# A nanobody against the copper chaperone CopZ

Target, bacterial CopZ: MKSQIHLCQADIPTEILVFKTNLATKKRGKAAGHILNQNSSIVEWSIDMEDIDNVLRIVTSGNISEYQIIKMLRTNGFLCEILLD

Starting nanobody: EVQLVESGGGLVEAGGSLRLSCVASGLTSSIYPMAWFRQVPGQEREFVSHISRFALLTYYADSVKGRFTISRDNAKNAMYLQMNELKPDDTAVYYCAAGTRGGFFTKDPDDYDFWGQGTQVTVSS

Predicted structure:
Amino acid sequence: MKSQIHLCQADIPTEILVFKTNLATKKRGKAAGHILNQNSSIVEWSIDMEDIDNVLRIVTSGNISEYQIIKMLRTNGFLCEILLD
Amino acid sequence: EVQLVESGGGLVEAGGSLRLSCVASGLTSSIYPMAWFRQVPGQEREFVSHISRFALLTYYADSVKGRFTISRDNAKNAMYLQMNELKPDDTAVYYCAAGTRGGFFTKDPDDYDFWGQGTQVTVSS
């Protein structure tokens, strides 16, 4: 049986969602990352803590909305907003 | 456990190119976000570039944007840095680093869990 399905990552529709946050410290970043890692619709994420907006970028499979991410983080005590043009 | 080994450093004339490689080894199937840092003796390690676990997110220091390209091949547990239009100011020891789970991006060397021993890049004028 072929168990290597790494091509699925390249074929899955993905979106990059961008947020302004208050994730300005390693402690907050690690705590938020732990929460994000628990959701299977989040493929990857990164936090630029040195950015003035503490920009959070999230790569999703498309099964989670911006508002669901915002609610998930706010429920856990973090500020999170959609970062607009 | 996890060991990172850099290669590809050397001496090159200004305007030249080098390709650095970093091969991860260890008895783990984990895929880590990875980064390149560089250091001149007597200075702090300087962030160069970062790549996410699946290469979907990349970051560059302003001083290298447009000249350096980070990439990775997860089947080989390898990361690469293509360095073009090299300048004498790029002279440094280049370090491969691997960071925390989940694509955490940071320019702070203290946030990376694993480090290579470095490879020297020297750019002559």

## The site

The site comprised a strand carrying target E44, W45, S46 and I47, neighboring strand residues I16, R57 and V59, the loop D48–M49–E50, and a helix bearing K26 and G29. The binder's CDR2 lay against the strands, while CDR3 reached the loop and helix. Both chains were numbered sequentially, without an antibody numbering scheme.

All structures and effects on binding came from computational prediction, and none was measured. Each design was compared with the baseline, the best design up to that point.

## Along the target's strands

My read on the prediction for L57Y/F105Y was a probable loss in affinity. Binder L57 had rested on target I16, W45 and V59, and binder F105 on I47 and D48. The double tyrosine design had no reliable pose. Extra bulk or polarity may have been responsible, but neither change was tested alone.

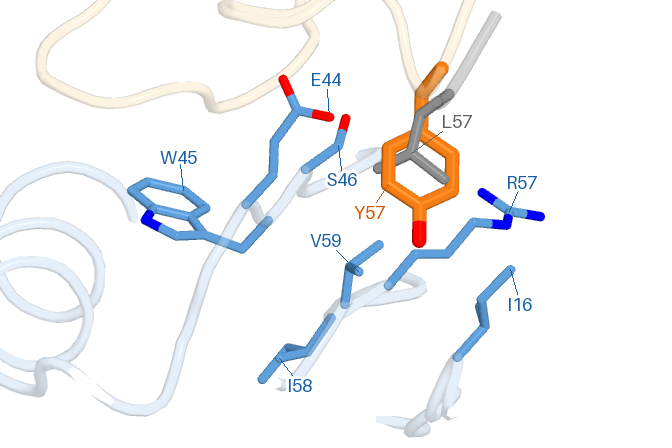
L57Y beside target I16, W45 and V59, with the old side chain gray, the new one orange and target residues blue. Here and below, any dashes link polar atoms that lie close in one sampled model; the text follows the consensus of the predictions, so the two can differ.

S52K was predicted to disfavor complex formation. The binder's serine had hydrogen-bonded to target E44. Lysine offered a complementary charge, yet the placement became uncertain, perhaps because its long side chain did not fit.

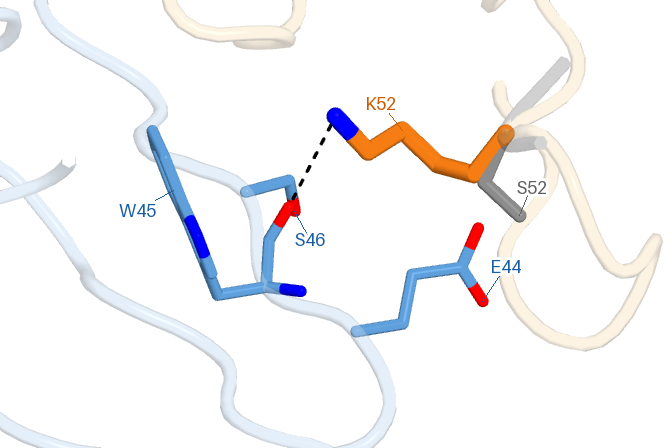
S52K beside target E44, W45 and S46.

## CDR3 and the acidic loop

What D108R did, in the model, was boost binding, and it became the baseline. This CDR3 position gave up a salt bridge to target K26 and instead lay against E50, where a positive side chain plausibly suited the acidic loop. CDR2 also gained contacts, including a backbone hydrogen bond from binder L56 to target E44.

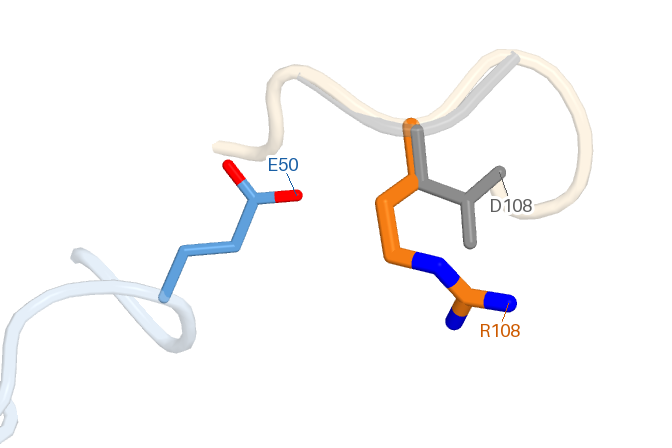
D108R near target E50, with the old binder laid onto the new pose.

Our model estimated that T106S/D111S left binding about the same, so the baseline stood. Binder position 106 went from grazing target E50 to hydrogen-bonding with it. Position 111 lost its salt bridge to target K26, and binder R101 came close to that like-charged lysine. Gain and loss may have canceled.

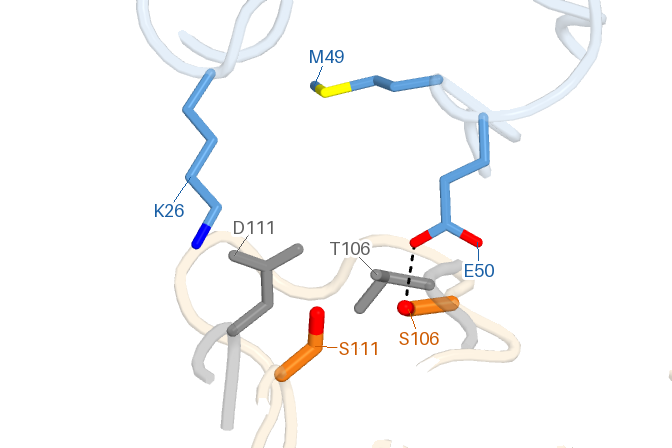
T106S/D111S near target K26, M49 and E50.

For F105K, I read the prediction as a large loss in affinity. Binder F105 had packed against target D48 while its backbone hydrogen-bonded to that of I47. With lysine, no dependable pose emerged, suggesting that an opposite charge could not replace the ring's packing.

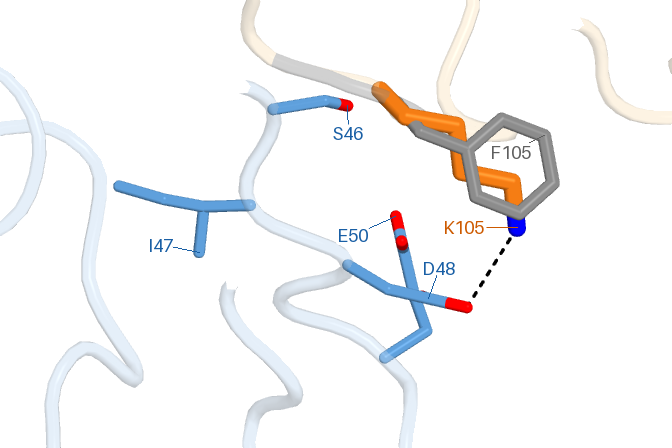
F105K beside target I47, D48 and E50.

S52H/G103A/F105H/D111W likely disfavored complex formation, according to the model. It altered the binder residues holding target E44 (S52), S46 and I47 (G103), I47 and D48 (F105), and K26 (D111). The binder could not be placed reliably, and no single change could be blamed.

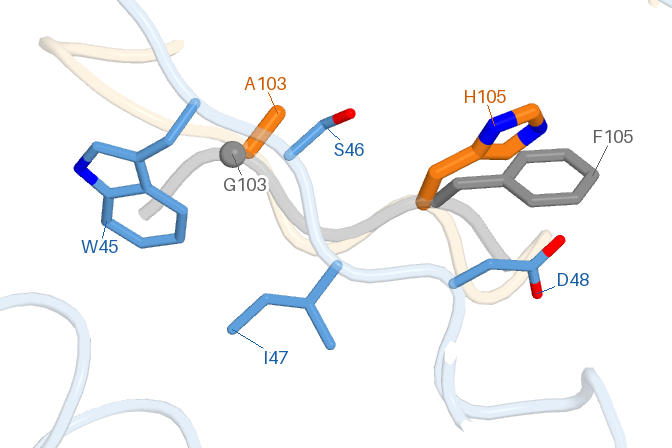
G103A and F105H beside target W45, S46, I47 and D48.

The computed effect of Y59S/F105L was to reduce binding. Binder Y59 had hydrogen-bonded to target S46 and packed against S46 and R57, whereas serine only brushed R57. Binder L105 kept the backbone bond to I47 but lay on S46 instead of D48. The pose shifted, and binder K107 gained a salt bridge to D48 while G103 lost its bond to I47. Losing either aromatic ring could have mattered.

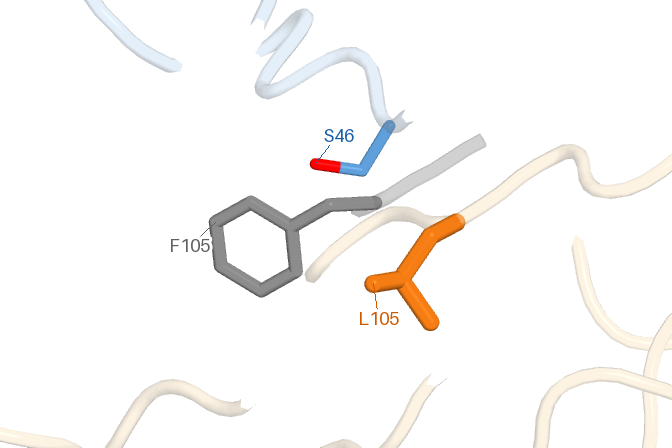
F105L near target S46, with the old binder laid onto the new pose.

## Around target E44 and D48

Our model estimated that S52Y greatly diminished binding, leaving D108R as the baseline. No trustworthy pose formed once tyrosine replaced the binder's serine against target E44. As with lysine, the likely difficulty was size, since tyrosine also had a hydroxyl to offer.

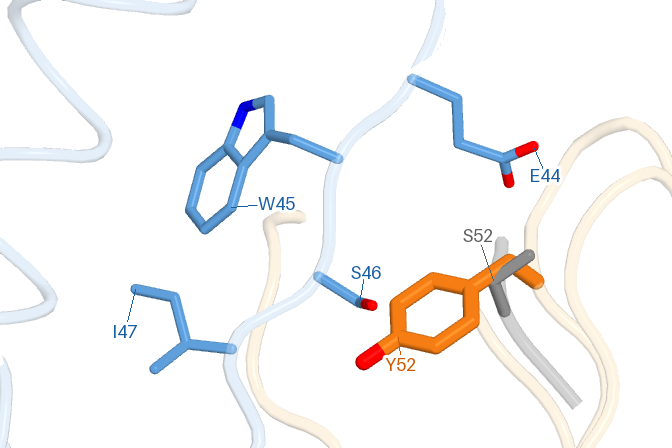
S52Y beside target E44, W45, S46 and I47.

My read on L56D was a steep predicted loss in affinity. Binder L56 had packed against target E44 and V59, with its backbone bonded to E44. The aspartate design had no convincing pose, plausibly because it removed nonpolar surface and set one carboxylate beside another.

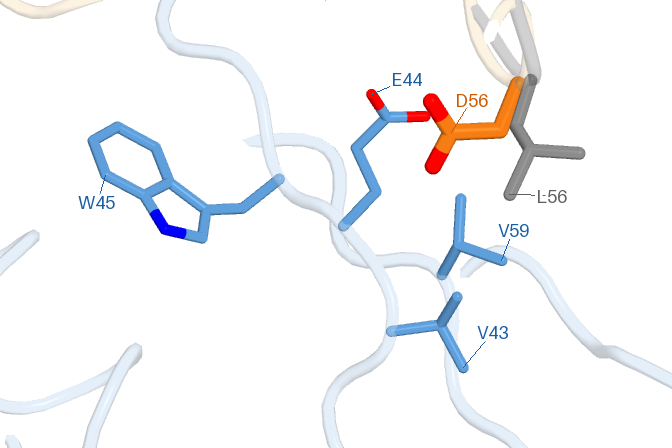
L56D near target E44 and V59, with the variant laid onto the earlier design's pose.

F105I was predicted to disfavor complex formation strongly. The binder's ring against target D48 was gone, and the pose became unreliable. Hydrophobicity alone was evidently insufficient. Leucine had retained a pose, albeit with Y59S, so isoleucine's branching near the backbone may have hindered pairing with target I47.

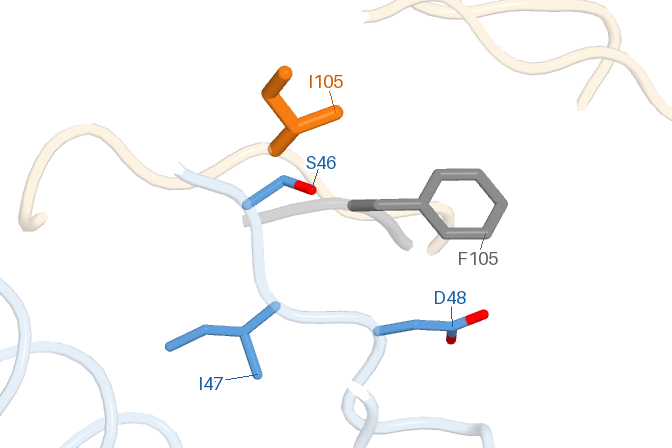
F105I beside target S46, I47 and D48.

What F54L/K107R did, by prediction, was boost binding greatly, and both changes entered the baseline. Binder L54 kept phenylalanine's packing and backbone hydrogen bond to target E44. Binder R107 kept lysine's backbone bond to E50 and added salt bridges to D48 and E50, although G103 and F104 lost contacts with target I47. Arginine's broad charged group spanning both acids was an attractive explanation, but its share was not isolated.

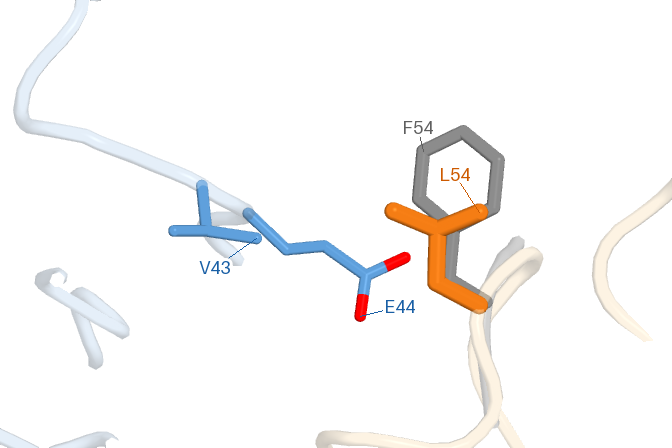
F54L beside target V43 and E44.

Our model estimated that S52Y/L57M sharply diminished binding. Binder S52 had bonded to target E44, and L57 had covered a patch including I16, W45 and V59. The new design lacked a credible pose. S52Y had done the same alone on the previous baseline, so little could be inferred about methionine.

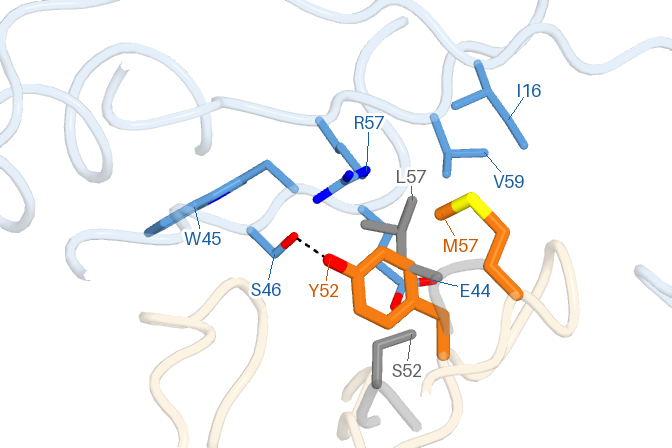
S52Y/L57M beside target I16, E44, W45 and V59.

## CDR3 and the helix

I read the prediction for G99S as no real difference, and the baseline stayed. Neither residue at this CDR3 position steadily touched the target. Elsewhere, binder G103 and F104 regained contact with target I47, while others faded, including the backbone bond from binder T58 to target R57.

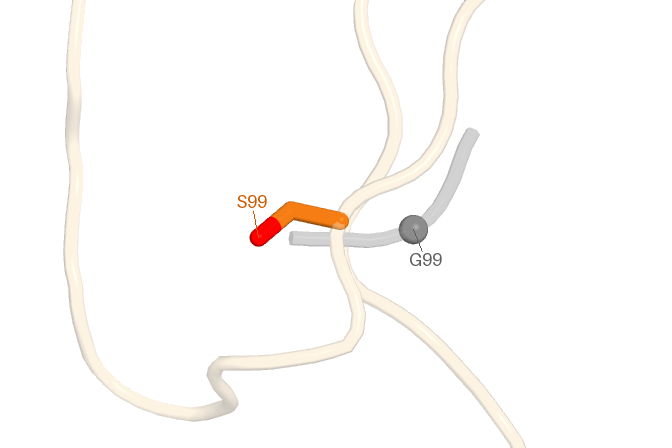
G99S, with no target residue close enough to be drawn.

I31N/G99S/R101Q/F104L likely favored complex formation in the model, and all four changes joined the baseline. Binder positions 31, in CDR1, and 99 made no steady contact. Q101 skimmed target K26 and K30 without arginine's positive charge, possibly easing repulsion. L104 covered the same patch as phenylalanine: target K26, G29, K30, W45 and M49. Binder G103 and F105 gained backbone bonds to target I47. The credit could not be divided, though G99S alone had made little difference.

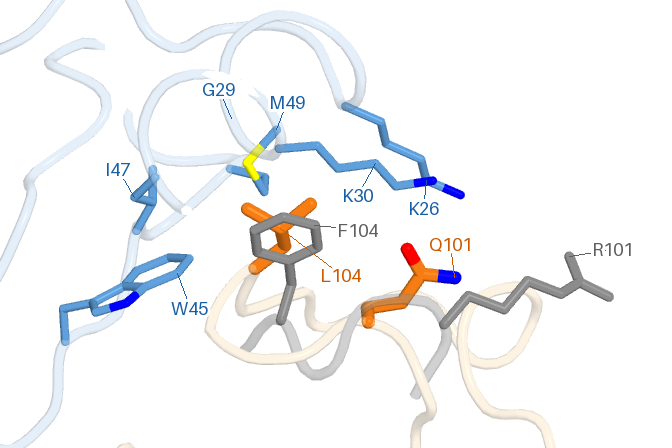
R101Q and F104L near target K26, G29, K30, W45 and M49.

What G103L did was reduce predicted binding, so it was dropped. The binder's leucine packed against target W45, but glycine's backbone bond to I47 disappeared, as did the one between binder F105 and target M49. Binder R108 also approached the like-charged K26. The added bulk may have disturbed the backbone pairing.

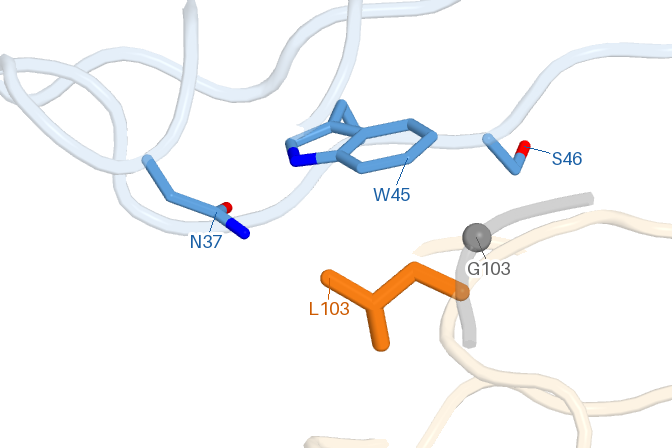
G103L beside target W45 and S46.

Our model estimated that L104D/D111N diminished binding, and it too was dropped. Binder D104 only grazed target W45, I47 and M49, giving up leucine's packing on the helix. Binder N111 reduced the K26 salt bridge to a hydrogen bond. Since that bridge had been lost in T106S/D111S without net cost, a charge on this nonpolar patch seemed the likelier cause.

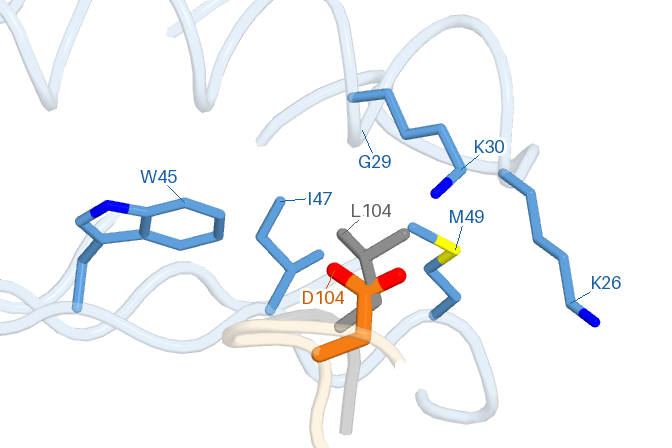
L104D near target K26, G29, K30, W45 and M49.

## The whole interface

The best design carried I31N/F54L/G99S/R101Q/F104L/K107R/D108R. It had a confidently modelled interface and was predicted to bind far better than the starting nanobody.

Final sequence: EVQLVESGGGLVEAGGSLRLSCVASGLTSSNYPMAWFRQVPGQEREFVSHISRLALLTYYADSVKGRFTISRDNAKNAMYLQMNELKPDDTAVYYCAASTQGGLFTRRPDDYDFWGQGTQVTVSS

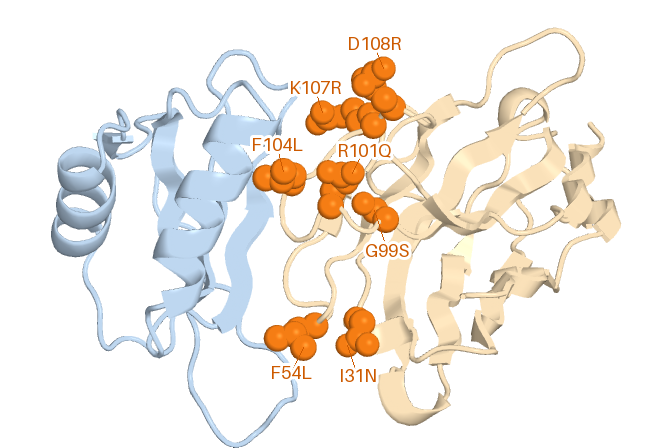
The final complex, with the target pale blue, the binder pale orange and side chains that differ from the start as orange spheres.

On the target's strands, the predictions favored a small hydrogen-bonding serine at binder position 52 and backbone bonds from positions 53, 54 and 56 to target E44. Binder L56 and L57 supplied nonpolar cover around target V59, and Y59 reached target S46 and R57.

In CDR3, they favored glycine at 103 and phenylalanine at 105, pairing backbones with the target's I47–M49 stretch, and a hydrophobic side chain at 104 between the helix and W45. The best design placed R107 across target D48 and E50, and arginine was preferred to aspartate at 108. The salt bridge from binder D111 to target K26 persisted but appeared less essential.

The changes to avoid were large side chains at binder 52 or 103, aspartate at 56 and probably 104, and lysine or isoleucine at 105. Complementary charge appeared useful only where it preserved the packing and backbone pairing.